Client: How can a nanobody cover exposed hydrophobic side chains while also satisfying the acidic groups and polar backbone around them? That is the problem at this site on a bacterial polymerase nucleotidyl transferase domain-containing protein.

The target is: MKDKNEIITFLKAHKEEMQKKYGLRKIGVFGSYVRGDAKKDSDIDIAVEMNEEHIFRNFFALEQYLRENLKTNVDLGIESSIKPYVKKHILEEIIYV

The starting nanobody is: QLQLVESGGGLVQPGGSLRLSCAASGFTFKDYWLAWVRQPHGKGLEYIATISSYEGSTYYSDSVKGRFTISRDNAKNTLYLQMNSLKPEDTAMYYCARLPGIGSHNTKYKGQGTQVTVSS

Predicted starting complex, target first:
């Protein structure tokens, strides 16, 4: 199981690759891995913004890429599709890379 | 819960037209990106048209650009695909799909599909 620092280090090191291959514009980690209460079967919660071109193909390809490299289930979601009141809670803990 | 129900498929001759519909329920329709995806028999999924949340900016694959038009009616919670100048290679099962939002563990991203067959 990867810890918070390992996840952030990976995302930072591969951000340019994800931007080029999947149209990534913004990526952040939140949830149990950031709060420090993740368990072995916890999903890594990741919020992204992506270029609109081919967004469906790229979104699911990015999700698979992250799952394979982080060796843990990833709960990937589009940040702009969050209702404002939920977003405020997430923004208090999210770590963007 | 979340439901996406496609309709409007059928058998049509080359050069013909069809209009597909996708009735959505169980979520706030206007907040989500939506897509039409097709799967020819024995082949993988192809994302052919997408439409953004709210204002509905549209994007098309090269295989359908200029022939197909995606649209949404946020008041009716309905997604549409107008297919013109149909070709045999457009023969496929057609699904509508929704992009996940943050914190969604919903595994159902597409409906059951509607068959389109383009043949003489």
């Amino acid at each position: 199981m990867k810890d918070k620092n390992e996840i952030i280090t990976f995302l930072k090191a591969h951000k340019e690759e994800m931007q080029k291959k999947y149209g990534l514009r913004k990526i952040g980690v939140f949830g149990s891995y950031v709060r420090g209460d993740a368990k072995k079967d916890s999903d890594i919660d990741i919020a992204v913004e992506m270029n609109e071109e081919h967004i469906f193909r790229n979104f699911f390809a990015l999700e698979q890429y992250l799952r394979e490299n982080l060796k843990t289930n990833v709960d990937l979601g589009i940040e702009s599709s969050i209702k404002p009141y939920v977003k405020k809670h997430i923004l208090e803990e999210i770590i963007y890379v | 819960q979340l439901q996406l129900v496609e309709s409007g498929g059928g058998l049509v001759q080359p050069g013909g037209s069809l209009r597909l519909s996708c009735a959505a329920s169980g979520f706030t329709f206007k907040d989500y990106w939506l897509a039409w995806v097709r799967q020819p028999h024995g082949k993988g999924l192809e994302y052919i048209a997408t439409i953004s949340s709210y204002e509905g900016s549209t994007y098309y694959s090269d295989s359908v650009k200029g022939r197909f038009t995606i649209s949404r009616d946020n008041a009716k919670n309905t997604l549409y695909l107008q297919m013109n100048s149909l070709k045999p290679e457009d023969t496929a099962m057609y699904y509508c799909a929704r992009l996940p939002g943050i914190g969604s563990h919903n595994t159902k991203y597409k409906g059951q599909g509607t068959q389109v067959t383009v043949s003489s």

Consultant: All structures and binding effects here are computed, with no measurements behind them. Numbering runs sequentially along each chain, without an antibody scheme. Initially, binder W33, A35, Y47, T50 and L99 surround target F56 on a helix, while binder I102 covers a second patch around target F30 and A47.

Client: By your best estimate, does T28D/D31G strengthen, weaken or preserve binding?

Consultant: It strengthens it, by this estimate, and becomes the current lead. Binder residue 31 keeps its backbone hydrogen bond to target S81, and residue 28 loses a glancing contact with target K83. These contacts don't explain the gain.

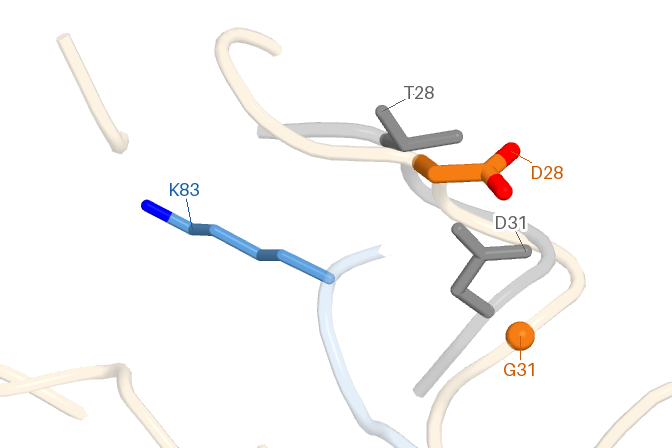
T28D/D31G is shown near target K83, with old side chains gray, new ones orange and target residues blue. Throughout, dashed lines are the polar contacts of just the one model drawn; only those that persist from model to model count as bonds in the text.

Client: Does R98L/P100V cost us any predicted binding?

Consultant: Yes, a great deal is predicted lost. Binder P100 rests against target F59 and F60 and shares a backbone hydrogen bond with target I78, while R98 grazes target F56. The variant has no reliable pose. Proline's rigidity may hold the loop in shape, but either mutation could be responsible.

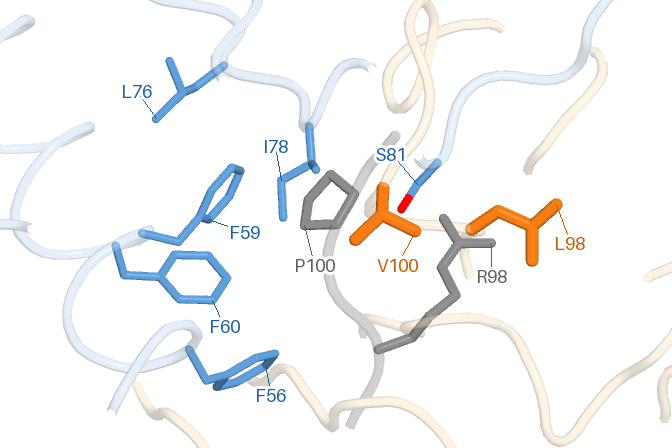
R98L/P100V is shown with target F56, F59, F60 and I78.

Client: Is A35L likely to make the binder stickier?

Consultant: No, it is predicted to be far less sticky. Alanine sits against target F56, and with leucine the binder cannot be placed confidently. The ring probably leaves little spare room.

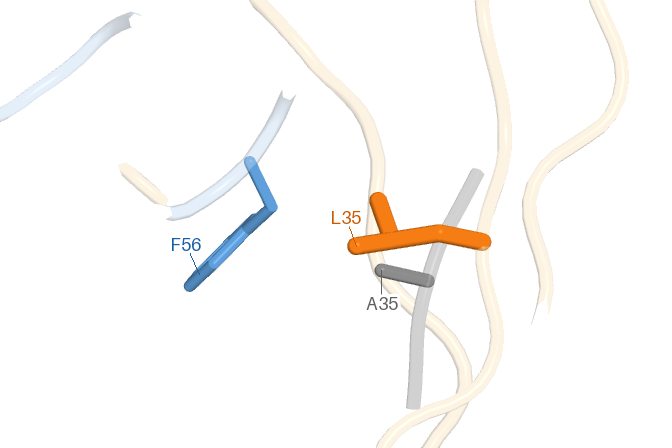
A35L is shown beside target F56.

Client: What is your estimate for T50I?

Consultant: It weakens binding sharply, by this estimate. Threonine also meets target F56, and the variant's pose is uncertain. Extra bulk or the missing hydroxyl may disturb that pocket.

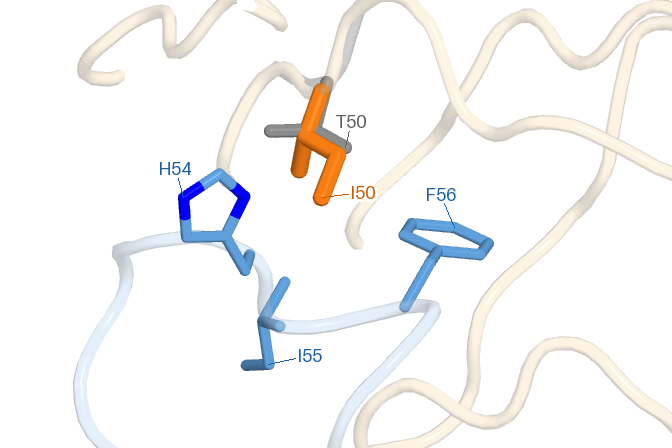
T50I is overlaid on the earlier design's pose, with target H54, I55 and F56.

Client: Does W33Y/I102V cost us anything?

Consultant: No, it gains predicted binding, and both mutations carry forward. Binder Y33 keeps tryptophan's contacts with target E52, I55 and F56, and adds a hydrogen bond to E52. V102 covers much the same patch as isoleucine, with backbone hydrogen bonds to target I78 and S81. A smaller side chain may let the loop settle closer, though neither mutation can take sole credit.

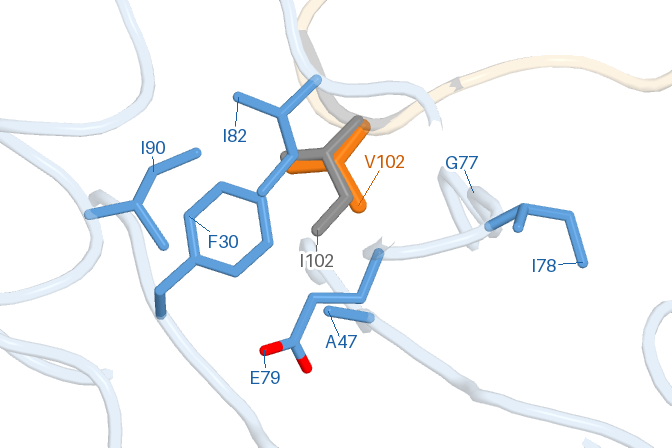
I102V is shown with target F30, A47, I78, I82 and I90.

Client: Is G101I likely to make it stickier?

Consultant: No, far less sticky in the prediction. Glycine lightly brushes target G77, I78 and S81. Isoleucine presses on S81, and binder G31 and V102 both lose their hydrogen bonds to that serine. V102 also leaves target E79, suggesting that the bulk wedges the chains apart.

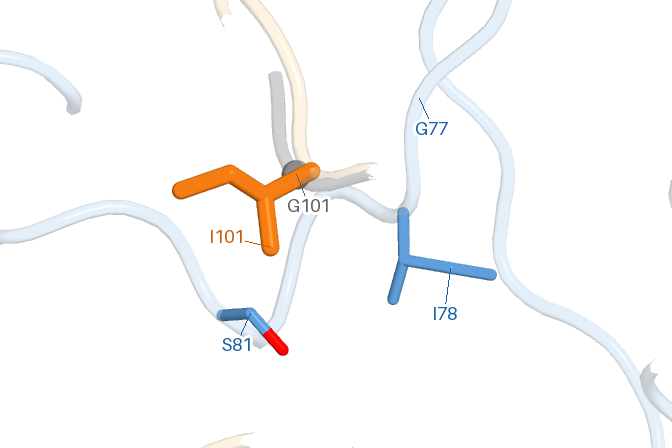
G101I is shown with target G77, I78 and S81.

Client: Would you expect G31D to strengthen, weaken or preserve binding?

Consultant: Weaken it, by this estimate. The backbone bond to target S81 survives, so the cause is unclear, but this lone reversal supports keeping glycine.

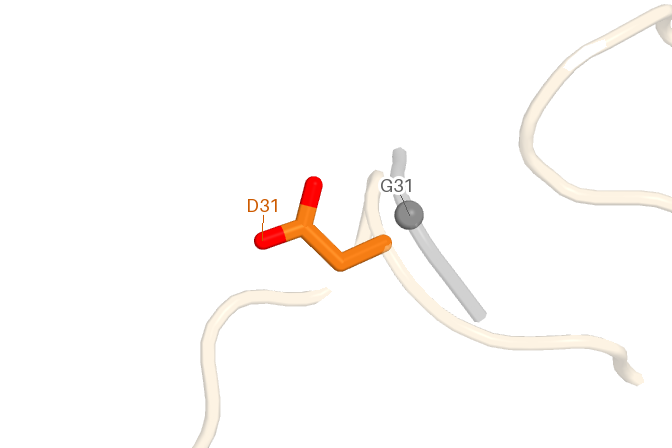
G31D is shown with no target residue close enough to draw.

Client: Is there a cost to L34Y?

Consultant: Yes, predicted binding drops. Either residue only skims target F56, yet binder V102 loses its backbone bond to target S81. The larger ring may shift the binder's loops indirectly.

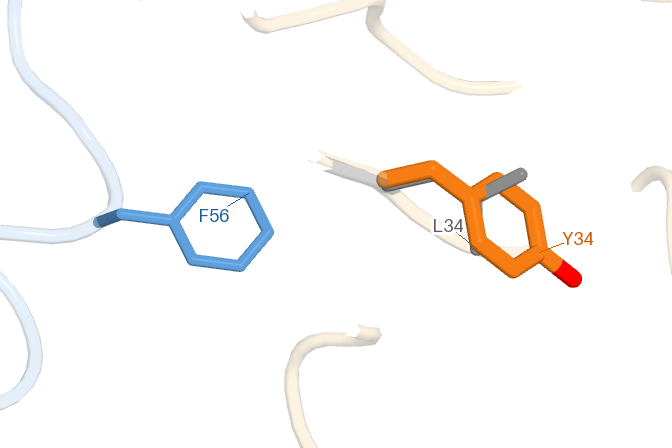
L34Y is shown near target F56.

Client: Is A35K likely to be stickier?

Consultant: No, it is expected to be much less sticky. Alanine's contact with target F56 gives way to an unreliable pose. As with leucine, crowding is plausible, and lysine also brings charge into a hydrophobic pocket.

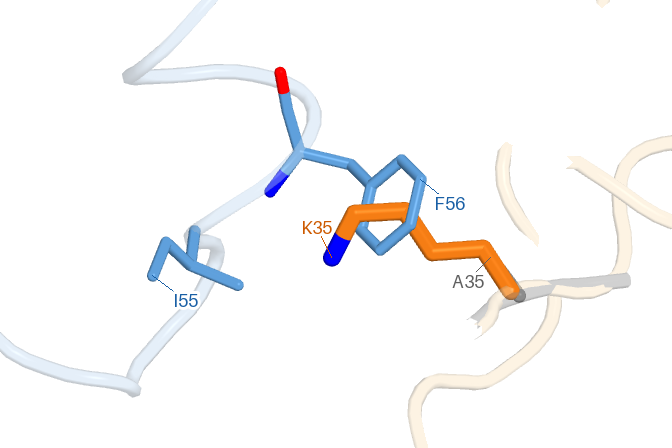
A35K is overlaid on the earlier design's pose, with target I55 and F56.

Client: What is your best estimate for S104D?

Consultant: It strengthens binding, by this estimate, and joins the current lead. Neither residue holds a lasting contact with the target. Longer-range attraction to target K83 is possible, but only a guess.

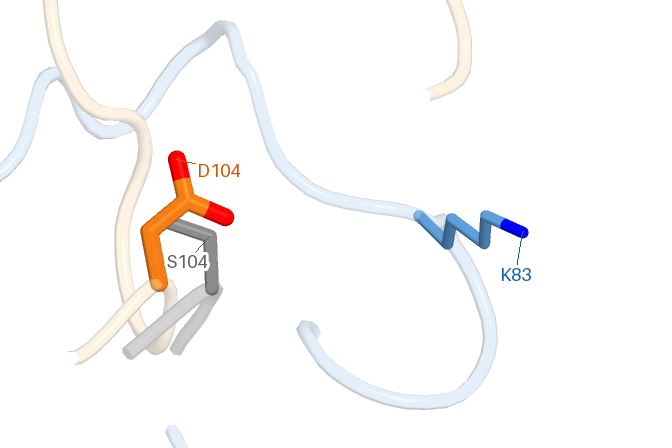
S104D is shown with target K83.

Client: Does D28T/G101A cost us anything?

Consultant: Yes, modelled binding falls. Binder residue 28 still makes no stable contact. A101 leans on target S81, while binder Y32 loses contact with that serine and Y33 with target I78. This resembles the apparent crowding from G101I, though the two mutations aren't separated here.

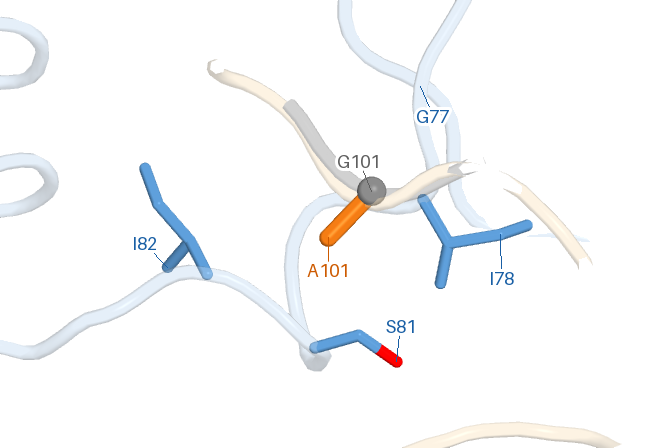
G101A is shown with target G77, I78, S81 and I82.

Client: Should we expect L34I/R98G to be stickier?

Consultant: No, expect it to be far less sticky. Both positions remain marginal to target F56, but binder P100 and Y109 come away from target F60, and Y59 from target E53. R98 may brace the binding loop, although both variants that replace it carry a second mutation.

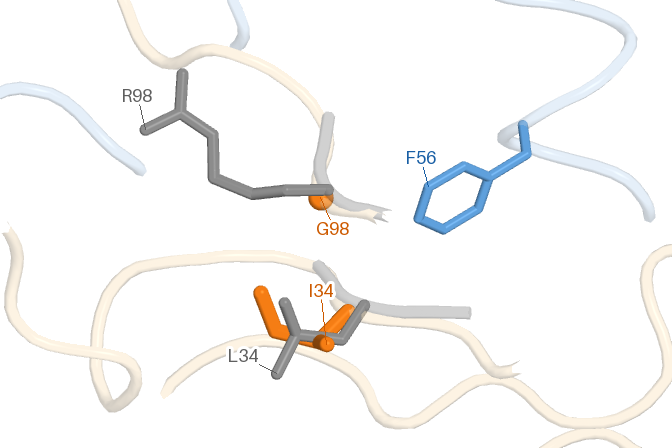
L34I/R98G is shown near target F56.

Client: By your estimate, does D28T/L34V strengthen, weaken or preserve binding?

Consultant: It roughly preserves it, by this estimate, so the current lead stays. Binder residue 28 remains unengaged, and valine grazes target F56 as leucine does. That makes G101A the likelier cause of the loss with D28T/G101A.

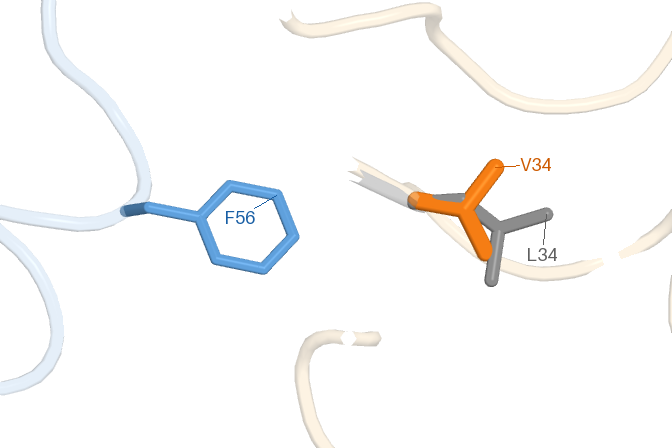
L34V is shown near target F56.

Client: Does S57N carry a cost?

Consultant: No, it gains computed binding and is kept. Serine scarcely reaches target E52, whereas asparagine hydrogen-bonds to it. The longer amide probably brings a donor within reach of the carboxylate, alongside binder Y33 and Y59.

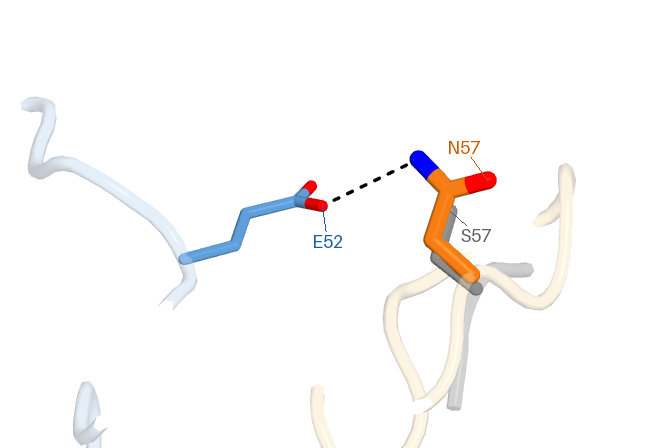
S57N is shown beside target E52.

Client: Is S52I/V102T likely to make the binder stickier?

Consultant: No, it is predicted to be less sticky. Binder I52 presses on target E52, which serine only brushes, and Y33 loses both its packing and its hydrogen bond there. T102 adds hydrogen bonds to the backbone of target G77, I78 and E79, but puts a hydroxyl in a largely nonpolar patch. Either displacing Y33 or stripping water from that hydroxyl could outweigh the new bonds.

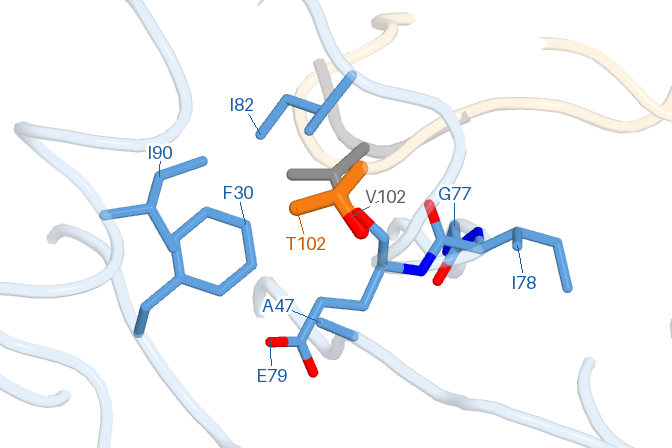
V102T is shown with target F30, A47, G77, I78 and E79.

Client: How do you estimate S52H/H105R affects binding?

Consultant: It weakens it greatly, by this estimate. Binder residue 52 still hardly meets target E52. R105 replaces histidine's hydrogen bond to target D75 with salt bridges to target D43 and D75. Those look favorable, so the contacts leave this loss unexplained.

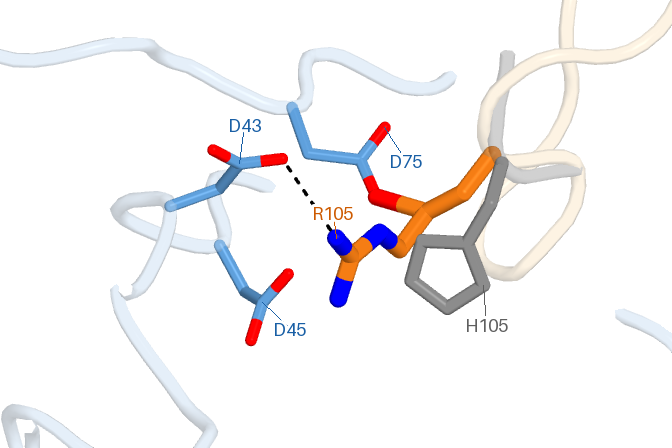
H105R is shown with target D43, D45 and D75.

Client: Does L99R cost us anything?

Consultant: Yes, the predicted loss is large. Leucine nestles among target I55, F56, F59, F60 and I78, and arginine yields no trustworthy pose. Burying a charge among those hydrophobic groups is probably too costly.

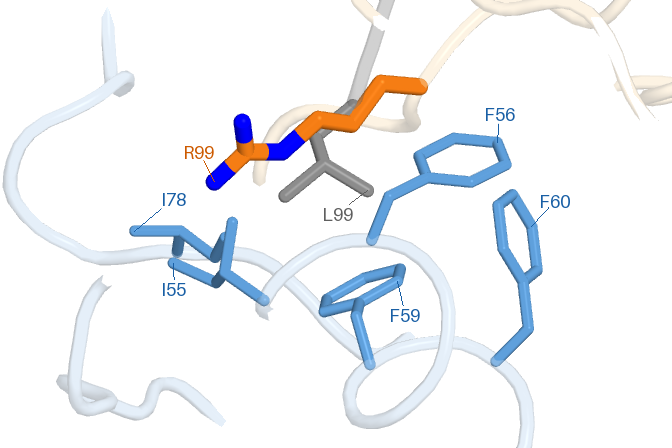
L99R is shown with target I55, F56, F59, F60 and I78.

Client: Which variant ranks best overall?

Consultant: The one carrying T28D/D31G/W33Y/S57N/I102V/S104D. It ranks far above the start in predicted binding, with a confidently modelled interface.

Its sequence is: QLQLVESGGGLVQPGGSLRLSCAASGFDFKGYYLAWVRQPHGKGLEYIATISSYEGNTYYSDSVKGRFTISRDNAKNTLYLQMNSLKPEDTAMYYCARLPGVGDHNTKYKGQGTQVTVSS

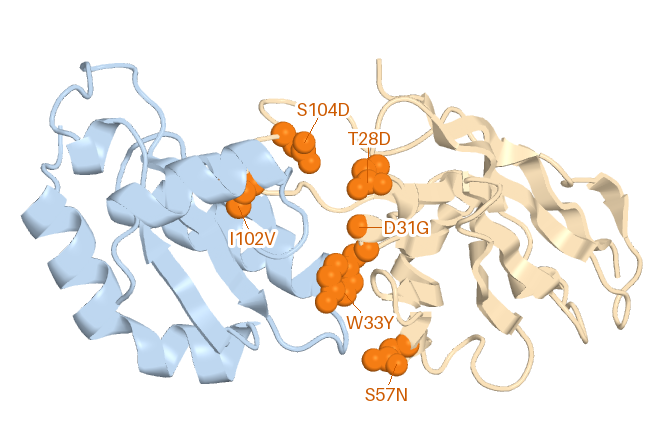
The final complex shows the target in pale blue and the binder in pale orange, with side chains that differ from the start as orange spheres.

Client: So what does this target want from a binder?

Consultant: The predictions favor a closely fitted, uncharged surface over the target helix bearing F56, F59 and F60. The binder supplies small A35 and T50, aromatic Y33, Y47 and Y109, and nonpolar L99 and P100. They also favor glycine at binder positions 31 and 101, with compact V102 covering the second patch and bonding through its backbone to target I78 and S81. Around the edge, binder Y33, N57 and Y59 offer hydrogen bonds to target E52, and H105 to target D75. Aspartate is preferred at binder position 104, for unclear reasons.

On the binder, they argue against added bulk at 35, 50 and 101, a large ring at 34, charge at 99 and, less certainly, replacing S52 or R98. Extra hydrogen bonds or salt bridges alone do not guarantee better predicted binding.